User: The target is Curlin associated repeat-containing protein, from Rhizobium.

Target sequence: MSTRTLLFSAAFALVSTAAFAGGNVSVTSQSGNGNVSAIGQVGHGNFAGIGQVGKGNYGQSIQTGRDNISATAQFGKNNQSYTTQAGRDNLSATVQFSHGNYSETTQSGKNNTSVTVQH

Starting minibinder sequence: DEEEIEERLKFAEKSLKVLRELYREAEEYVEEEGEEDGEDAQSALSIIRGAMKSAERIRARLRAELEEQ

A model of the two together, with the target as the first chain:
């Protein structure tokens, strides 16, 4: 086996390793007036999304770790949502309708699932 | 190990099922309210689809890791 072949194999291994070093993904969508969203992410492979339609909604997602998923959708007025995930493979999904709802989700560890729907 | 990877894979698949049901329920509620800005409501609902895509990426990665074991 030639030296050139070994170098190609090493190059592919490095690219493959870099391909697994995923970052975090954050998505925000705001429609209406006075909506506020805040996302903080530390680690790898975390997803945090906050979608807001209406007025005065507040959404916050804080993630520390790996492969945590947070999704928040707020429809209406003055809904508040706070999500904190620390660890690995935690899922939090929050949907708030109408007005004046308050939700706080805290997950620590791994493989925790939380689904909140407020009308 | 293989047992842990399989456990994580099952969680990713359950997450997808939960998110699909949540999306369906939320979409129905938004449509029943007769939203003026249906496109804006769909954009906010798409956050749940983004979470589904994340769970799919995790599932794909774990399947690849299991195959390498």
């Amino acid at each position: 086996m030639s030296t050139r072949t070994l170098l190609f194999s090493a190059a592919f291994a490095l690219v493959s390793t870099a391909a697994f070093a995923g970052g975090n993904v954050s998505v925000t969508s705001q429609s209406g007036n006075g909506n506020v969203s805040a996302i903080g992410q530390v680690g790898h492979g975390n997803f945090a999304g906050i979608g807001q339609v209406g007025k005065g909604n507040y959404g916050q997602s804080i993630q520390t770790g790996r492969d945590n998923i947070s999704a928040t959708a707020q429809f209406g007025k003055n809904n508040q949502s706070y999500t904190t995930q620390a660890g690995r493979d935690n899922l939090s999904a929050t949907v708030q309708f109408s007005h004046g709802n308050y939700s706080e989700t805290t997950q620590s560890g791994k493989n925790n699932t939380s689904v909140t729907v407020q009308h | 190990d293989e047992e842990e990877i399989e456990e994580r894979l099952k969680f990713a698949e359950k997450s997808l099922k939960v998110l699909r049901e949540l999306y369906r329920e939320a979409e129905e509620y938004v449509e029943e309210e007769g939203e003026e800005d249906g496109e804006d409501a769909q954009s906010a609902l798409s956050i749940i689809r983004g979470a589904m895509k994340s769970a799919e990426r995790i599932r794909a990665r774990l399947r690849a890791e299991l195959e390498e074991q």

Expert: All structures and binding outcomes here are predictions, with no experimental measurements behind them.

User: Binder Glu4 forms a salt bridge with target Arg88, and binder Arg57 grazes target Val25. Does swapping glutamate 4 to tyrosine and arginine 57 to lysine make the binder stick better?

Expert: No, predicted binding stays roughly where it was. Tyr4 lies against target Arg88, and Lys57 makes no lasting contact. The ring's packing may make up for the lost salt bridge. The starting sequence remains the baseline, the best design so far.

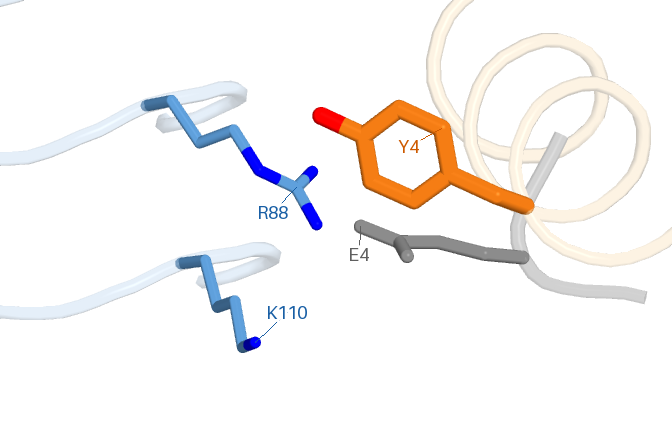
Glutamate 4 to tyrosine near target Arg88 and Lys110, with the old side chain gray, the new one orange and target residues blue. Each close-up shows one of several predicted models, with close polar atoms joined by dashes; the description keeps to bonds found in a majority of the models.

User: Binder Ala55 just reaches target Ile69. Would alanine 55 to phenylalanine bind any differently from the baseline?

Expert: Yes, it is predicted to bind more weakly. Phe55 rests on target Ile69 and Leu91, but binder Val18 loses its contact with Leu91. The ring probably crowds a surface the first helix already uses. The swap is dropped.

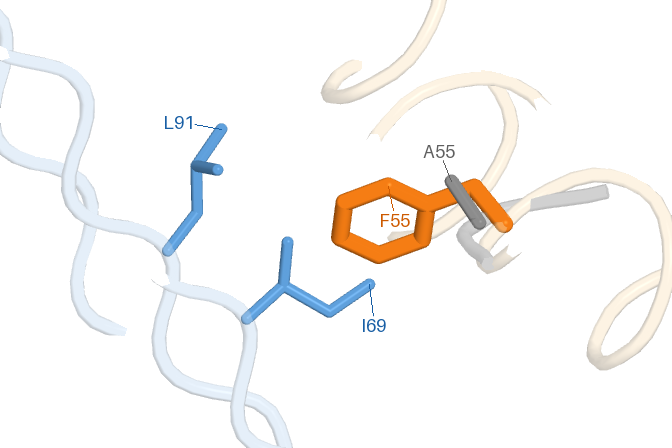
Alanine 55 to phenylalanine, with target Ile69 and Leu91.

User: Binder Phe11, in the first helix, covers target Asp89, Asn90 and Leu91. Would phenylalanine 11 to leucine compromise the hold?

Expert: Yes, the modelled hold loosens. Leu11 leaves those residues and meets only target Asn111. Leucine is still hydrophobic, but it probably cannot cover this patch as a broad aromatic ring does. Phe11 stays.

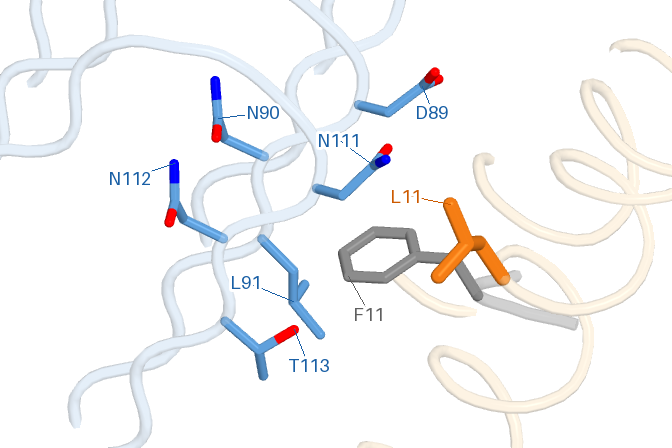
Phenylalanine 11 to leucine, with target Asp89, Asn90, Leu91 and Asn111.

User: Neither Leu16 nor Asp37 of the binder touches the target consistently. Should I worry that leucine 16 to isoleucine with aspartate 37 to phenylalanine might wreck binding?

Expert: No, the pair is predicted to enhance it. Ile16 still makes no steady contact, and Phe37 only brushes target Val53. Replacing a charge with a ring near a hydrophobic residue may help, but so light a contact hardly explains the gain, and neither swap can be credited alone. Both enter the baseline.

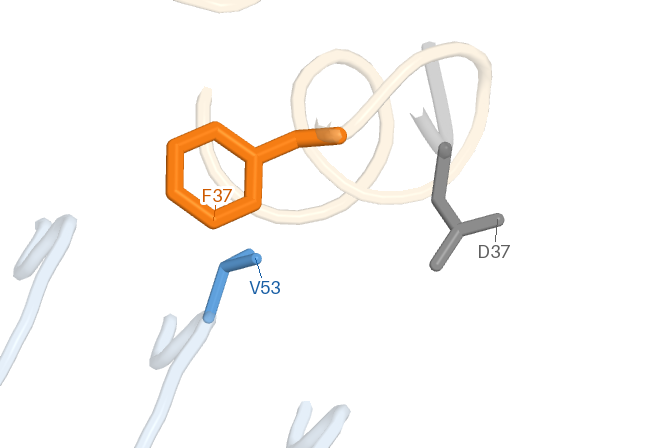
Aspartate 37 to phenylalanine, with target Val53.

User: Binder Phe11 now spans target Asp89, Asn90, Leu91, Asn111 and Asn112, while binder Val18 leans on that same Leu91. Judge phenylalanine 11 to tryptophan with valine 18 to tyrosine: does binding drop?

Expert: No, computed binding holds steady. Trp11 keeps most of the patch, reaches target Ile69 and hydrogen bonds to the backbone of target Asp89. Tyr18 moves onto target Thr113 and Val115. Another aromatic seems acceptable at position 11, although the swaps could offset each other. The baseline is unchanged.

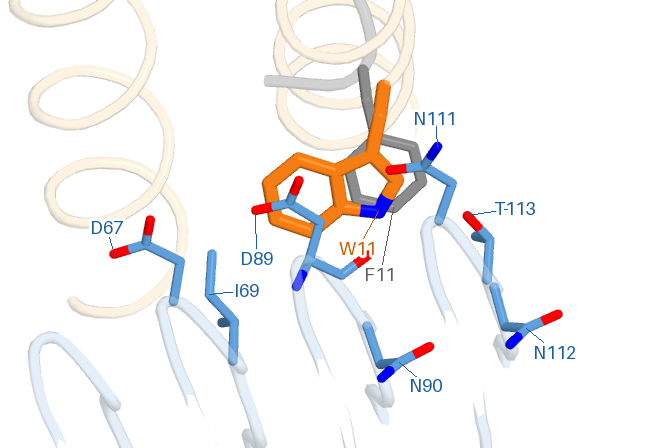
Phenylalanine 11 to tryptophan, with target Ile69, Asp89, Asn90 and Asn111.

User: In the second helix, binder Asp40 hydrogen bonds to target Ser31 and touches target Val53, while binder Ser43 hydrogen bonds to target Ser29. Predict the consequence of aspartate 40 to glycine and serine 43 to alanine for target engagement.

Expert: Essentially no change is expected. Gly40 and Ala43 only skim those partners, both hydrogen bonds disappear, and binder Ile58 parts from target Ile69. The bonds may be worth little because water can satisfy the same groups. Neither swap is kept.

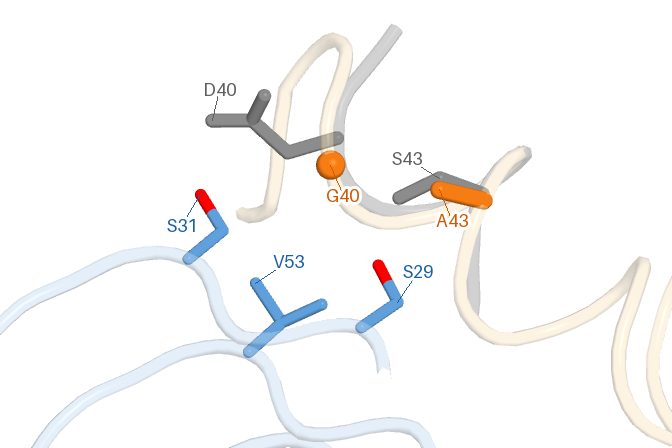
Aspartate 40 to glycine and serine 43 to alanine, with target Ser29, Ser31 and Val53.

User: Binder Ser15 grazes target Leu91, and binder Ile47 sits on target Val27, Gly49, Ile50, Gly51 and Ala71. Does serine 15 to methionine with isoleucine 47 to tyrosine improve binding?

Expert: No, it makes predicted binding far worse. Met15 reaches target Ile69, Asp89 and Leu91, while Tyr47 loses target Ile50 and Ala71. The target's glycines probably leave a shallow hollow that fits isoleucine better than a long, rigid ring, though methionine may share the blame. The baseline stands.

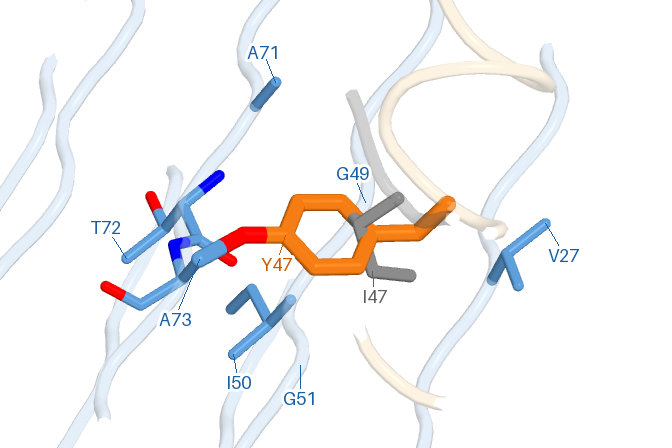
Isoleucine 47 to tyrosine, with target Val27, Gly49, Ile50, Gly51 and Ala71.

User: Binder Ala44 contacts target Gly51 and Phe75. Would alanine 44 to proline bind any differently?

Expert: Yes, more strongly, according to the prediction. Pro44 keeps both partners and adds target Gln52, Val53 and Ala73. Contacts shift elsewhere too: binder Glu25 and Phe37 gain target Val117 and Gly76, respectively, while binder Leu22 and Tyr29 lose target Val115 and His119. Proline often disrupts helices but is better tolerated near their beginnings, as here, and its compact ring probably fills space against the target's strands. Pro44 joins the baseline.

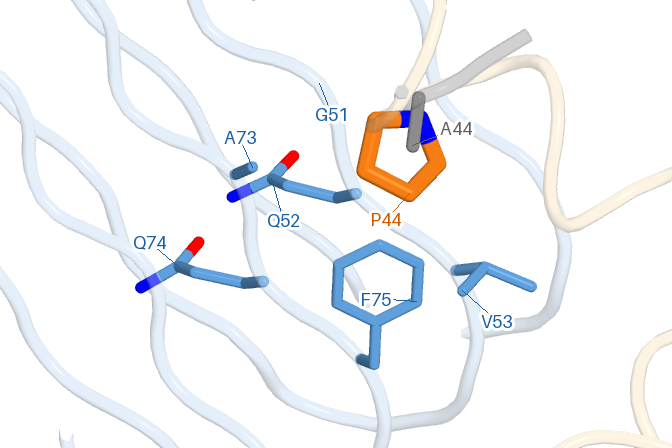
Alanine 44 to proline, with target Gly51, Gln52, Val53, Ala73 and Phe75.

User: Binder Val18 rests against target Leu91. Would valine 18 to isoleucine compromise the hold?

Expert: Unlikely; the modelled hold stays about the same. Ile18 meets the same leucine and finds no new partner, so the extra carbon apparently adds little. The baseline keeps valine.

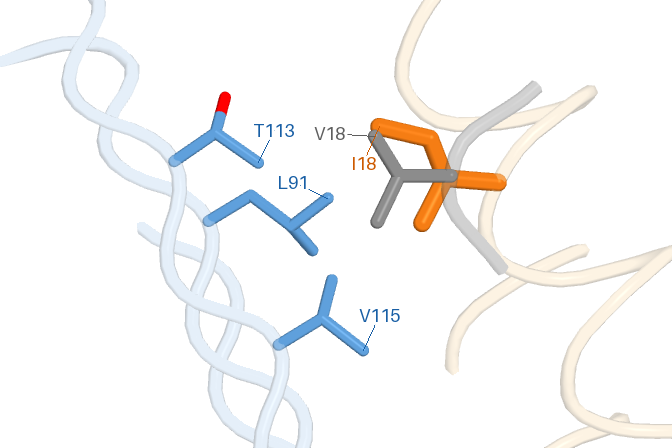
Valine 18 to isoleucine, with target Leu91, Thr113 and Val115.

User: Binder Leu19 touches target Leu91, and binder Val30 touches target Phe75. I'm worried that leucine 19 to phenylalanine with valine 30 to alanine might wreck binding. Should I be?

Expert: Yes, binding is predicted to worsen. Phe19 spreads over target Ile69, Ala71, Leu91 and Ala93, while Ala30 scarcely reaches Phe75. Some contacts form elsewhere, but binder Phe11, Val18 and Glu25 lose target Asn112, Leu91 and Val117, respectively. The larger ring may change how the first helix sits, though this design cannot separate the swaps. Both are dropped.

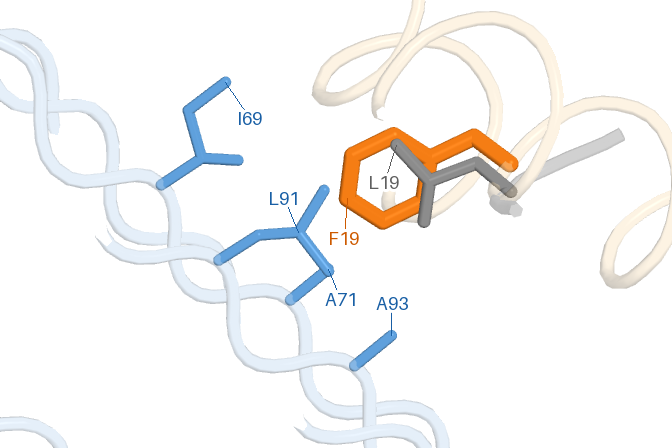
Leucine 19 to phenylalanine, with target Ile69, Ala71, Leu91 and Ala93.

User: In this baseline, binder Asp40 lies against target Ser31 without a hydrogen bond. Judge aspartate 40 to glycine alone: does binding drop?

Expert: No, it holds steady in the prediction. Gly40 lightly touches target Ser31 and Val53. Binder Ser43 loses a hydrogen bond to Ser31, while binder Tyr29 gains one to the backbone of target Ser98. The aspartate again looks dispensable, but removing it brings no advantage, so it stays.

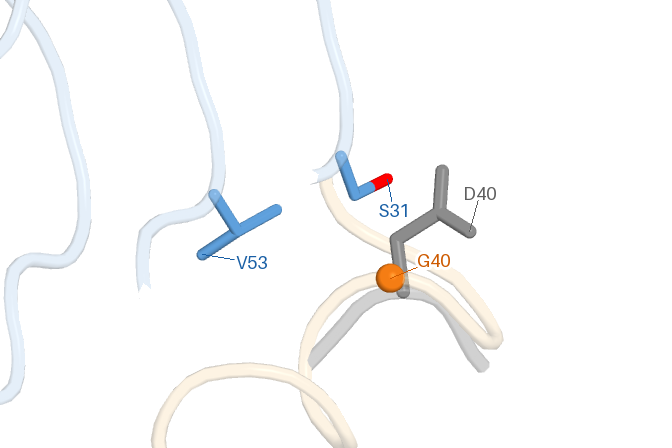
Aspartate 40 to glycine, with target Ser31 and Val53.

User: Binder Ser46 brushes target Ser29, and binder Ile47 occupies the patch around target Gly49 and Gly51. Predict the consequence of serine 46 to lysine and isoleucine 47 to phenylalanine.

Expert: Much weaker engagement is expected. Lys46 has no stable partner. Phe47 loses target Ala71 and extends to target Thr28 and Ser29, while binder Ser43 loses its packing against Ser29. Both designs with an aromatic at position 47 fare very poorly, which suggests a shape mismatch, although each carries another swap. The baseline is retained.

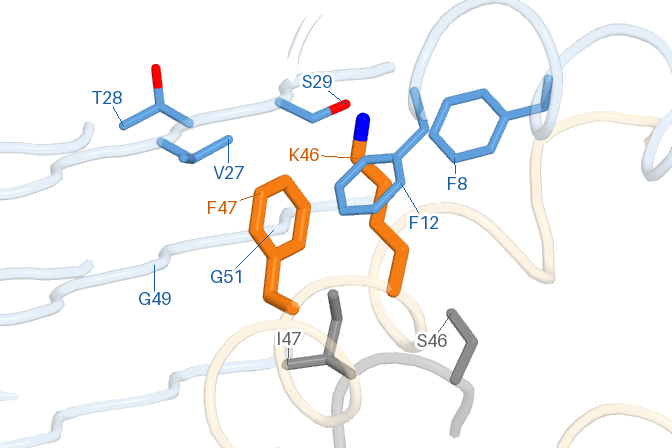
Isoleucine 47 to phenylalanine and serine 46 to lysine, with target Val27, Thr28, Ser29, Gly49 and Gly51.

User: Binder Val18 and Val30 contact target Leu91 and Phe75, respectively. Does valine 18 to isoleucine with valine 30 to alanine make the binder stick better?

Expert: No, predicted binding is about the same. Ile18 keeps Leu91, and Ala30 nearly lets go of Phe75. Since Ile18 alone is also neutral, alanine seems tolerated at position 30. That points toward Phe19 as the likelier cause of the earlier decline. Neither swap is carried forward.

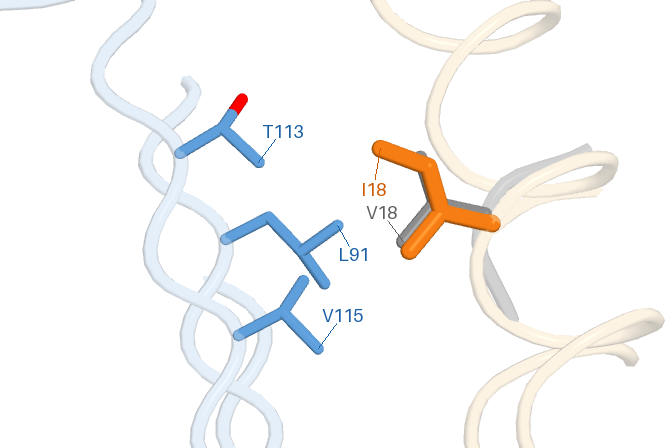
Valine 18 to isoleucine, beside target Leu91, Thr113 and Val115.

User: Binder Phe11 covers the patch around target Asn90, and binder Pro44 nestles among target Gly51, Gln52, Val53, Ala73 and Phe75. Would phenylalanine 11 to valine with proline 44 to phenylalanine bind any differently?

Expert: Yes, far more weakly in the model. Val11 retains only target Asn111. Phe44 reaches target Phe97 but leaves Gly51 and Gln52, and binder Val30 and Phe37 lose contacts too. Position 11 probably becomes too small, echoing the leucine result, and position 44 may become too bulky, but their shares are unknown. The baseline stays.

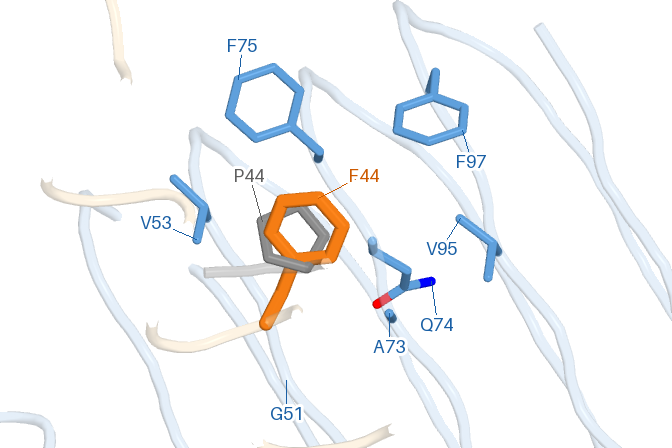
Proline 44 to phenylalanine, with target Gly51, Val53, Ala73, Phe75 and Phe97.

User: Binder Glu25 lies against target Val117, and binder Ala26 against target Phe75. Would glutamate 25 to leucine with alanine 26 to valine compromise the hold?

Expert: Yes, the hold is predicted to weaken. Leu25 makes no lasting contact. Val26 keeps Phe75 and adds target Val95, but binder Leu45 loses Phe75. The branched valine may disturb the packing around that ring, or the lost glutamate contact may contribute. Neither swap is adopted.

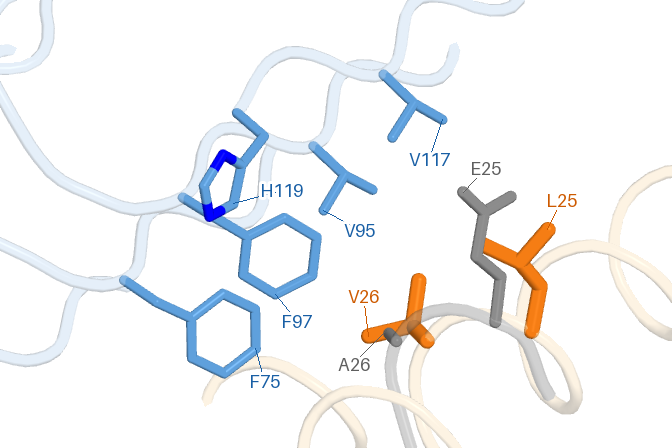
Alanine 26 to valine and glutamate 25 to leucine, with target Phe75, Val95 and Val117.

User: Binder Ser15 only skims target Leu91. Should I worry about serine 15 to asparagine?

Expert: No, it seems to leave predicted binding alone. Asn15 settles against Leu91 and hydrogen bonds to target Thr113, but binder Phe11 comes away from target Asp89, Asn90 and Leu91. The gains and losses may cancel, and the baseline keeps serine.

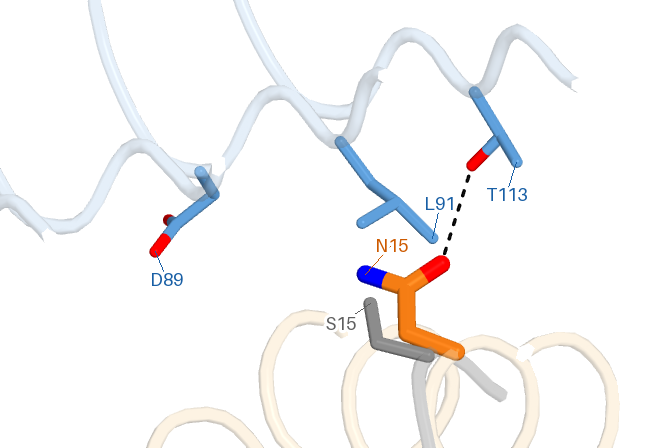
Serine 15 to asparagine, with target Asp89, Leu91 and Thr113.

User: Which design is best overall?

Expert: The one combining leucine 16 to isoleucine, aspartate 37 to phenylalanine and alanine 44 to proline. It is predicted to bind better than the start, and its interface is modelled with confidence. In it, binder Phe37 rests on target Val53, Phe75 and Gly76.

Final sequence: DEEEIEERLKFAEKSIKVLRELYREAEEYVEEEGEEFGEDAQSPLSIIRGAMKSAERIRARLRAELEEQ

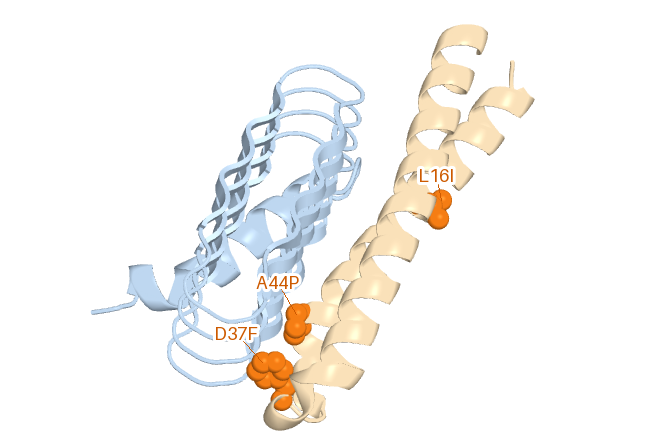
The whole final complex, with the target pale blue, the binder pale orange and side chains that differ from the start as orange spheres.

User: What does this target want from a binder?

Expert: The predictions favor closely fitted, mostly hydrophobic side chains laid across the target's strands. On the binder's second helix, that means compact Pro44 against target Gly51, Val53, Ala73 and Phe75, and branched, aliphatic Ile47 over target Gly49 and Gly51. On the first helix, they favor an aromatic at position 11 near target Asn90 and Leu91, leucine at 19 and a small residue at 26. Phe37 is favored together with Ile16, though only the ring contacts the target.

Binder Arg8 and Arg61 form salt bridges with target Asp67, but no swap tests their value. The polar contacts at binder positions 4, 40 and 43 appear replaceable.

The predictions argue against smaller aliphatic residues at 11 and phenylalanine at 55. Judging from paired swaps, they also disfavor aromatics at 47 and probably at 19 and 44, as well as Leu25 with Val26. A larger side chain can touch more of the target and still lower predicted binding, apparently by unseating its neighbors.